# Substitutions in a nanobody directed at a Pam3 gp18 domain protein

The target is a cyanophage baseplate Pam3 plug gp18 domain-containing protein from Bacillota. The site combines its N-terminal segment with a neighbouring β-strand and nearby loops, and the binder is a 120-residue nanobody (VHH).

Target sequence: MKNEYIPIDKELCPYEFSIQIGVELFRIEVLYNDVGDFFSVSLYREEEALVLGEKLVYGVPLFADMYTQAFPAPTIVPLDESGEENTVTYDNLGDSVFLVVDNQ

Starting nanobody sequence: QVQLVETGGGLVQAGGSLRLSCAASGNISSIKIMGWFRQAPGKQRELVAAILNSGIRIYADSVKGRFTISRDNTKGSVYLQMNSLKPEDTAVYYCAALSERSTSRGWDYWGRGTQVTVSS

Predicted structure:
Amino acid sequence: MKNEYIPIDKELCPYEFSIQIGVELFRIEVLYNDVGDFFSVSLYREEEALVLGEKLVYGVPLFADMYTQAFPAPTIVPLDESGEENTVTYDNLGDSVFLVVDNQ
Amino acid sequence: QVQLVETGGGLVQAGGSLRLSCAASGNISSIKIMGWFRQAPGKQRELVAAILNSGIRIYADSVKGRFTISRDNTKGSVYLQMNSLKPEDTAVYYCAALSERSTSRGWDYWGRGTQVTVSS
Repeated sequence: MKNEYIPIDKELCPYEFSIQIGVELFRIEVLYNDVGDFFSVSLYREEEALVLGEKLVYGVPLFADMYTQAFPAPTIVPLDESGEENTVTYDNLGDSVFLVVDNQ
Repeated sequence: QVQLVETGGGLVQAGGSLRLSCAASGNISSIKIMGWFRQAPGKQRELVAAILNSGIRIYADSVKGRFTISRDNTKGSVYLQMNSLKPEDTAVYYCAALSERSTSRGWDYWGRGTQVTVSS
């Protein structure tokens, strides 16, 4: 079972962290919208915005346009591996729903 | 079942460097993620850096460009190279690991910690 995931600290939102994939270094900004109860992420390389404000949607791969334009990268998907959740909310992110990395 | 032991902490002047090492023993083949957390007095423990089995590396914004995490794939050892150290980096640094068989959503294994003190 290949259950790697990107660690997210929802209590820090809004915040950012760096992610290195191969030789490429990216910056991810994580925002939480408390009116709609959803998270969004932005992806940067150096100072260039590659993806702005992409909503975390259960079961939907992040940064899909980045993968199709750039070199292959692992798929990152908000998922609950137990199958009990079907949405991404403040209450479940980092508890039952995680940004799962598929390295297959 | 996994034991983690940190080494390499100490006292260093601002602008200096330290290299932390984390030796893992036991059932290390089950480990999916290893990383470094730190905790300063009166503050919450925070993730500093993590490395996934895939080689993806995560860094807190406060340490990007200054710290580098690496792993010896054959031994399961993890290292944190800390450059350009600042007084605000002073903390107890903990090695931590997450295994594929964890029943919790948190990290499963923790070292005892190593003190890093950065003086002006």

All structures and effects described here come from computation, not from experiment. Residues are numbered sequentially along each chain, without an antibody numbering scheme.

In the starting design, which is the first lead, CDR2 supplies most of the interface. Binder residues 52 to 54 gather around target E4, binder I56 and I58 rest on nonpolar side chains, and the backbone of binder R57 and Y59 pairs with the target strand. In CDR3, L98 and W107 lie against target Y5 and P7, respectively.

## L52F

Status of L52F: predicted affinity is greatly diminished versus the current lead. Binder L52 rests against target E4, whereas the phenylalanine variant cannot be placed reliably on the target. A rigid ring is probably too bulky for the space beside the N-terminal segment.

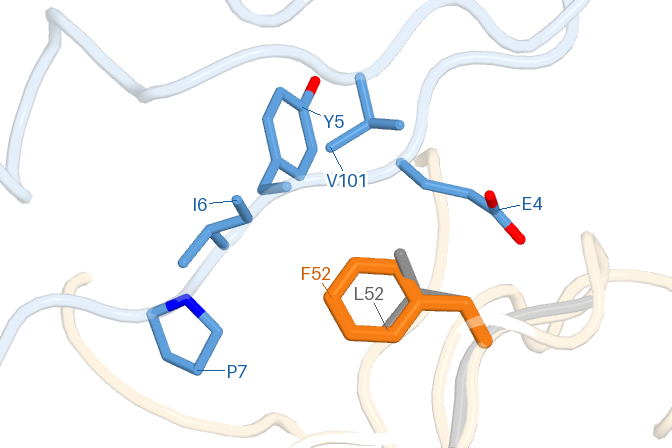
L52F near target E4, Y5 and I6, with the old side chain gray, the new one orange and target residues blue. The close-ups each come from a single predicted structure, whose polar contacts are dashed; the text counts only contacts that most of the models share.

## R57L/Y59Q

Next to the current lead, the R57L/Y59Q variant is predicted to bind the target worse. Both positions keep their backbone hydrogen bonds, to target Q20 and S18 respectively, and the leucine adds packing against Q20. These contacts do not explain the decline, and this design cannot assign it to either substitution.

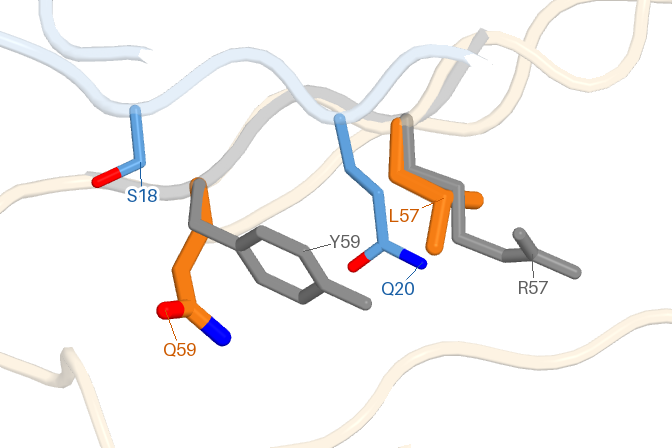
R57L/Y59Q with target S18 and Q20.

## I56F

For this binder, I56F is predicted to hinder binding severely. Binder I56 sits against target I19 and P74, and with phenylalanine no dependable complex emerges. Both side chains are hydrophobic, so size or shape is the likely problem.

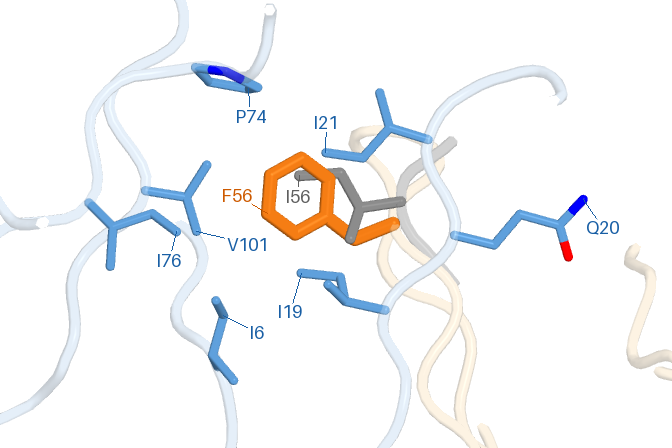
I56F among target I19, I21, P74 and V101.

## K32D

Status of K32D: computed affinity is diminished versus the current lead. K32, in CDR1, only grazes target K2, N3 and E4, while the aspartate lies against K2 and forms a salt bridge with it. An ion pair near a chain end may not repay the cost of stripping water from the charges, particularly with acidic target E4 nearby.

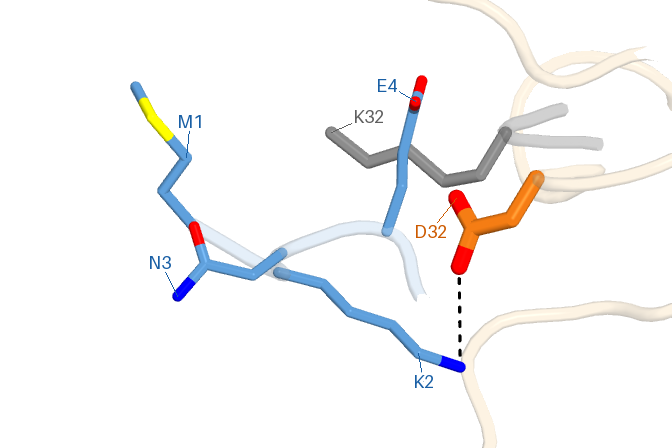
K32D beside target M1, K2, N3 and E4.

## R57L/R105G

Next to the current lead, the R57L/R105G variant is predicted to bind better, and both substitutions are carried forward. Binder L57 keeps the backbone pairing with target Q20 and adds packing there. In CDR3, R105 only brushes target G94 and D95, and the glycine is similarly peripheral, near those residues and F98. Removing a long, charged side chain may let the loop settle more easily, although this design does not separate the two effects.

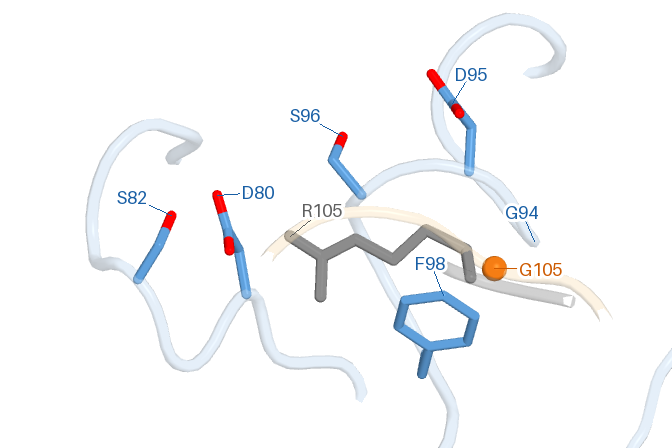
R105G near target G94, D95 and F98.

## S54Y/L98F

For this binder, S54Y/L98F strongly hinders modelled binding. In the current lead, S54 hydrogen-bonds to target E4 and L98 leans on target Y5, but the variant has no well-defined binding mode. Either ring could crowd the N-terminal segment, and tyrosine is unlikely to reproduce the short reach of the serine hydroxyl.

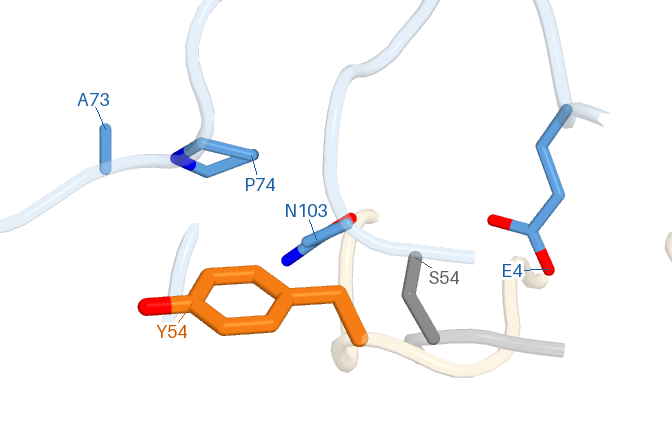
S54Y with target E4, P74 and N103.

## I58K/W107K

Status of I58K/W107K: expected affinity falls far below that of the current lead. Binder I58 contacts target I6, F17 and I19, and binder W107 covers target P7. With lysines at both positions, the placement of the nanobody becomes uncertain, plausibly because charged groups now face a nonpolar surface.

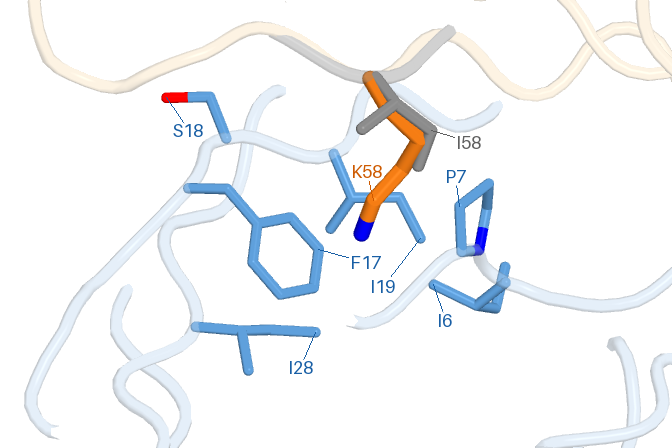
I58K near target I6, F17 and I19, with the variant superimposed on the earlier design's pose.

## L57Y

Next to the current lead, the L57Y variant is predicted to bind far worse. Tyrosine preserves both the backbone hydrogen bond and the packing with target Q20, and binder K32 gains contact with target E4. Nothing in these contacts accounts for so large a loss.

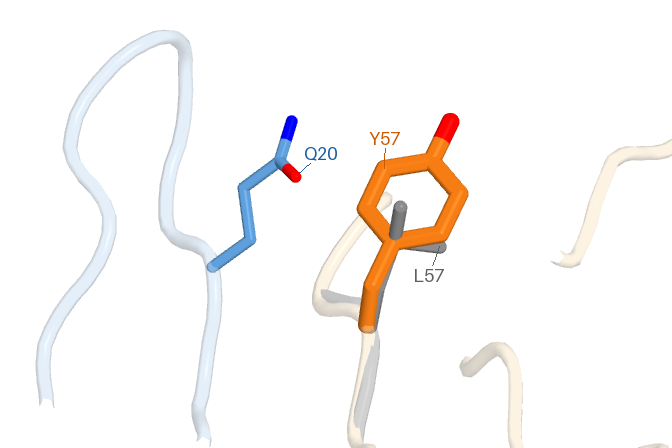
L57Y beside target Q20.

## N53K/G105Y

For this binder, N53K/G105Y is expected to hinder binding. The backbone hydrogen bond from position 53 to target E4 survives, and Y105 makes only glancing contact with target I8 and G94. Binder I33 and I56 even gain packing against target Y5 and I21, respectively, so the contacts leave the cause unclear.

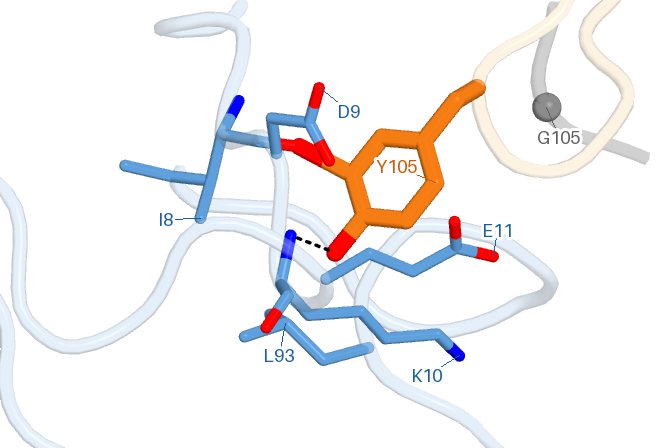
G105Y near target I8, D9 and L93, with the old binder superimposed on the new pose.

## K32L/R101D

Status of K32L/R101D: predicted affinity is improved, and this design becomes the current lead. Where binder K32 skims target K2 and E4, the leucine settles against target M1, and neighbouring I33 gains contact with target Y5. Binder position 101 has no stable contact before or after. Nonpolar packing at the target's N-terminus is a plausible explanation, but the charge reversal in CDR3 may also contribute.

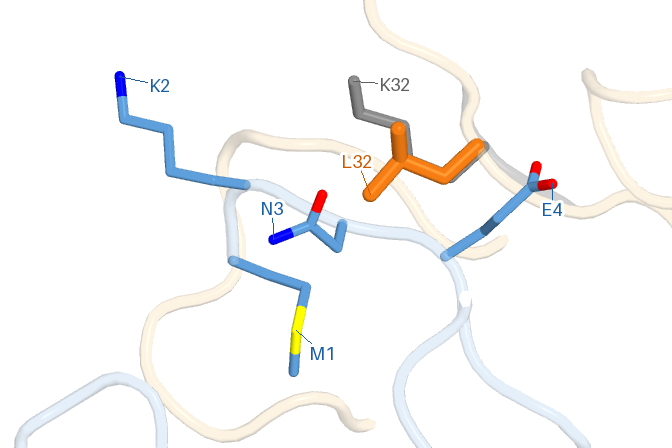
K32L with target M1, K2, N3 and E4.

## L52W/S104L

Next to the current lead, the L52W/S104L variant is computed to bind far worse. Binder L52 lies against target E4, and binder S104 lightly touches target D95 and F98. The variant yields no reliable arrangement of the two chains. The similar result with L52F suggests crowding at position 52, without clearing S104L.

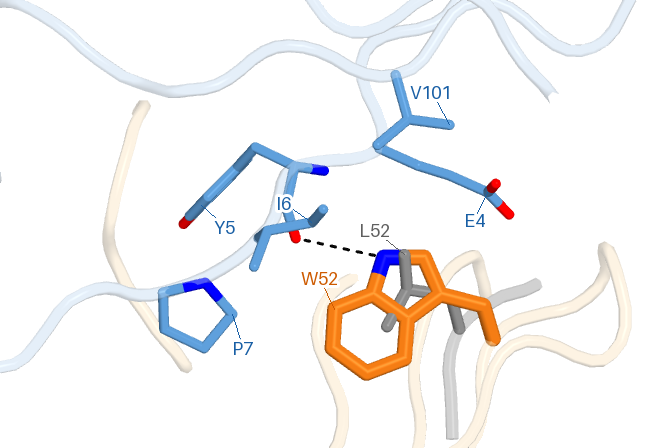
L52W near target E4, Y5, I6 and P7.

## I58W

For this binder, I58W is predicted to help binding, and it is carried forward. Isoleucine contacts target I6, F17 and I19, whereas tryptophan lies against P7 and F17 and hydrogen-bonds to the P7 backbone. Elsewhere, binder L32 gains contact with target E4, and binder I56 loses target I19. The indole probably suits this spot because it combines a broad nonpolar face with an NH that can reach a backbone carbonyl.

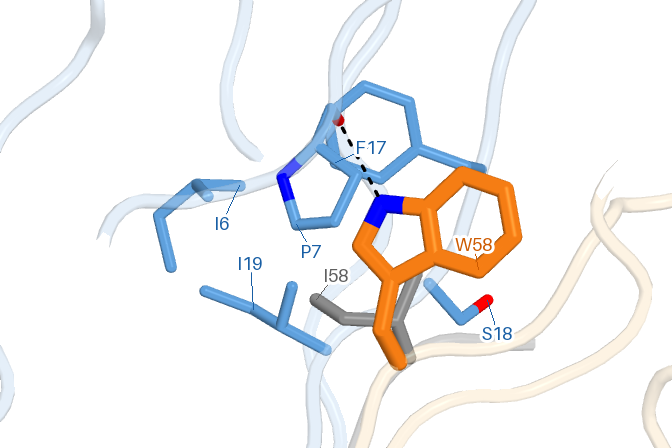
I58W among target I6, P7, F17 and I19.

## G55S/L57V

Status of G55S/L57V: modelled affinity is sharply diminished versus the current lead. Binder G55 sits at the edge of target Q20, with which binder L57 pairs and packs, and the variant cannot be positioned with confidence. Glycine may permit a CDR2 turn that serine strains, or the branched valine may fit poorly beside the strand.

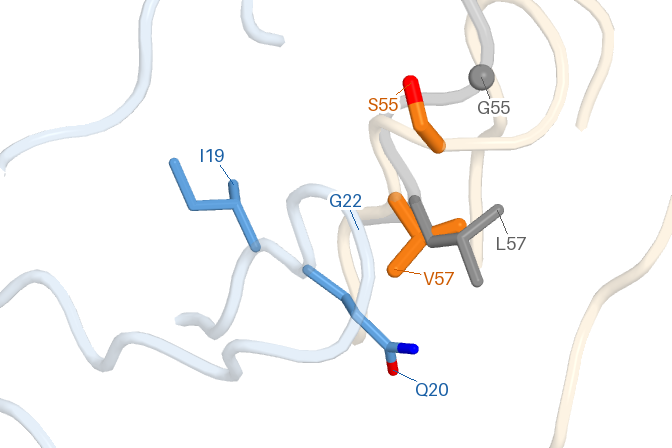
G55S/L57V near target I19, Q20 and G22, with the variant superimposed on the earlier design's pose.

## I56V

Next to the current lead, the I56V variant is predicted to bind about equally well, and the lead keeps isoleucine. Valine maintains the packing against target I21 and P74 but no longer reaches V101. That contact appears dispensable, so the position seems to tolerate a slightly smaller side chain much better than an aromatic one.

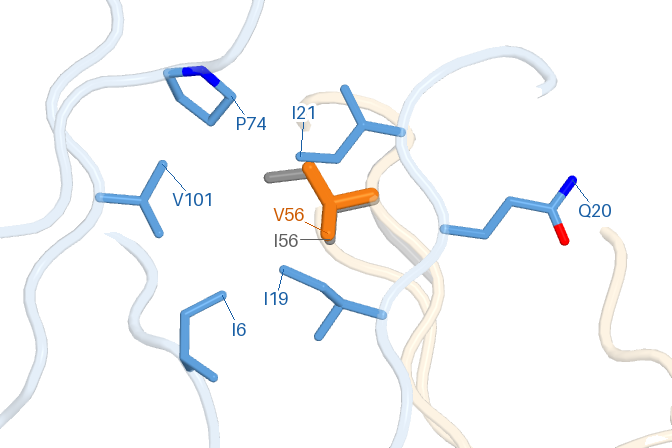
I56V with target I21, P74 and V101.

## S54K/Y59I

For this binder, S54K/Y59I greatly hinders predicted binding. Lysine loses the serine's hydrogen bonds to target E4 and finds no lasting partner, while I59 keeps the backbone pairing with target S18. The nanobody shifts, separating its L32 from target M1 and E4 and its I56 from target V101. Position 54 is the likelier cause, which suggests that an opposite charge cannot replace a short, well-placed hydrogen bond to E4.

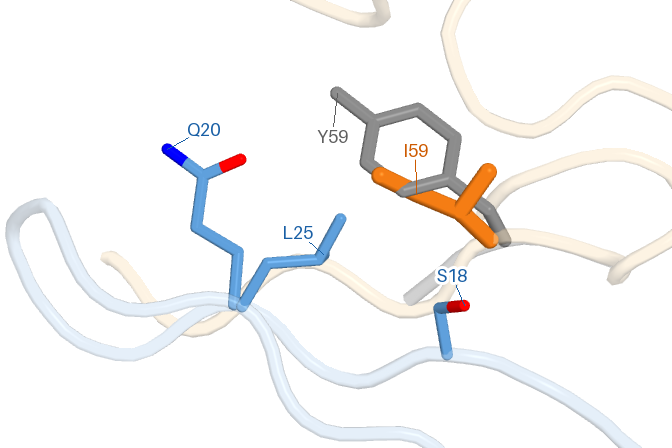
Y59I near target S18, Q20 and L25.

## S54R/W58Y

Status of S54R/W58Y: computed affinity is much lower than in the current lead. Neither new side chain holds a steady contact, so the hydrogen bonds from position 54 to target E4 disappear along with the tryptophan's hold on target P7 and F17. The nanobody moves, and its L32, I33 and I56 lose target E4, Y5 and V101, respectively. Disturbing both apparent anchors may be what displaces it.

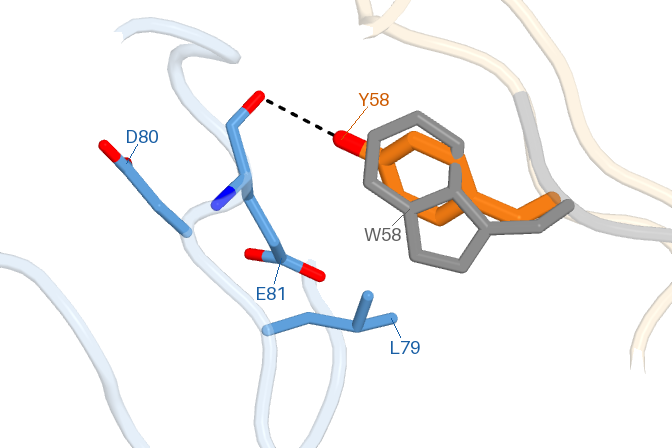
W58Y with target L79, D80 and E81, with the old binder superimposed on the new pose.

## L32Y

Next to the current lead, the L32Y variant is expected to bind worse. Leucine contacts target M1 and E4, whereas tyrosine lies along K2 and N3 and hydrogen-bonds to the K2 backbone. Binder I33 also loses target Y5. As with K32D, a new polar interaction with K2 brings no net gain, here perhaps because it displaces more useful packing.

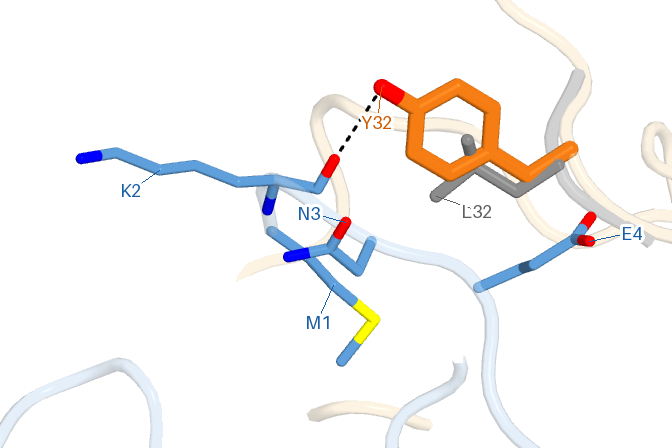
L32Y beside target M1, K2, N3 and E4.

## Y59S

For this binder, Y59S is predicted to be roughly binding-neutral, and the lead keeps tyrosine. Both residues pair with target S18 through the backbone, which needs no aromatic ring. The side chain appears to contribute little, although glutamine and isoleucine, seen only alongside other substitutions, are not necessarily harmless.

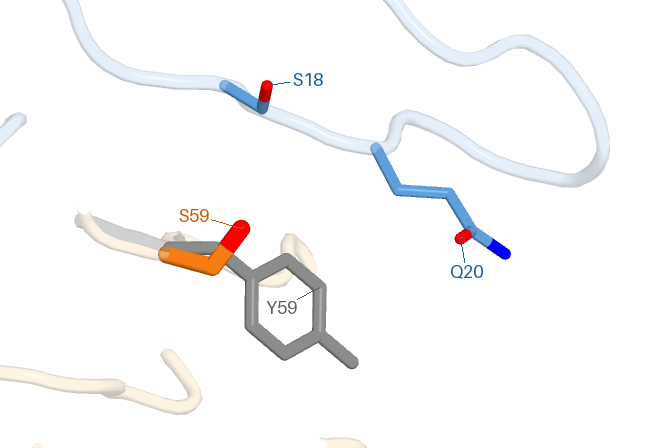
Y59S with target S18 and Q20.

## L57R

Status of L57R: predicted affinity is approximately retained from the current lead, which stays unchanged. The restored arginine keeps the backbone hydrogen bond to target Q20 and, in this background, also packs against it. Leucine therefore offers no clear advantage here. This points to R105G as the source of the earlier joint gain, though intervening substitutions make the inference indirect.

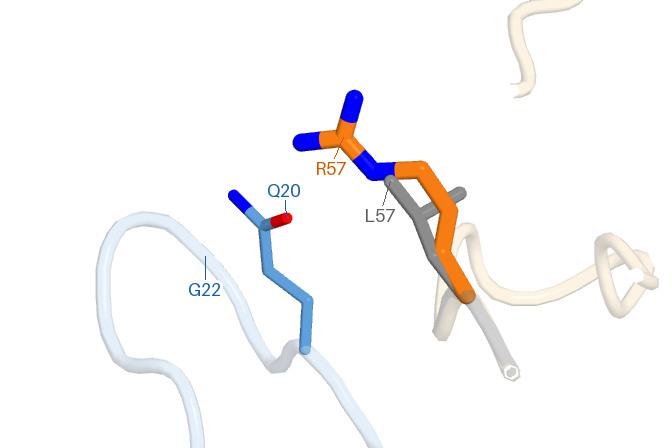
L57R near target Q20 and G22.

## The resulting design: K32L/R57L/I58W/R101D/R105G

The best design overall carries K32L/R57L/I58W/R101D/R105G. It is predicted to bind far better than the starting nanobody, and its interface is modelled with confidence.

Final nanobody sequence: QVQLVETGGGLVQAGGSLRLSCAASGNISSILIMGWFRQAPGKQRELVAAILNSGILWYADSVKGRFTISRDNTKGSVYLQMNSLKPEDTAVYYCAALSEDSTSGGWDYWGRGTQVTVSS

CDR2 remains the core of the interface, now supported by L32 and I33 in CDR1. In CDR3, the backbones of E100 and G105 hydrogen-bond to target M1 and Y5, respectively. Framework D61 and K64 still lie near like charges on target E16 and R27, and no design tests whether relieving this would help.

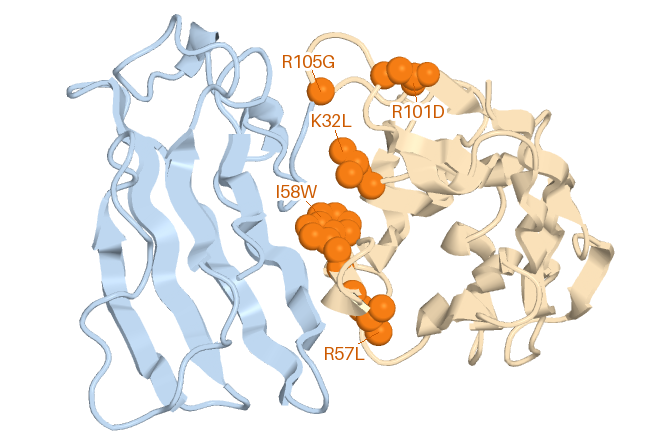
The whole final complex, with the target pale blue, the binder pale orange and side chains that differ from the start as orange spheres.

## What this target wants from a binder

The predictions favor a CDR2 that pairs its backbone with target S18 and Q20 while holding target E4. On the binder, that means leucine at 52, a small hydrogen-bonding serine at 54, isoleucine or valine at 56, and tryptophan at 58 against target P7 and F17. Position 57 accepts leucine or arginine, and 59 accepts tyrosine or serine. Around this core, they favor leucine at 32 against the target's N-terminus, together with aspartate at 101 and glycine at 105, though each of these enters as part of a pair.

The predictions disfavor aromatic rings at binder positions 52, 56 and 57, and aspartate or tyrosine at 32. On the less direct evidence of paired substitutions, they also argue against large side chains at 54, replacing G55, and lysines at 58 and 107. On this surface, an added salt bridge or hydrogen bond is not enough to raise predicted affinity, and the fit of the side chain appears to matter more.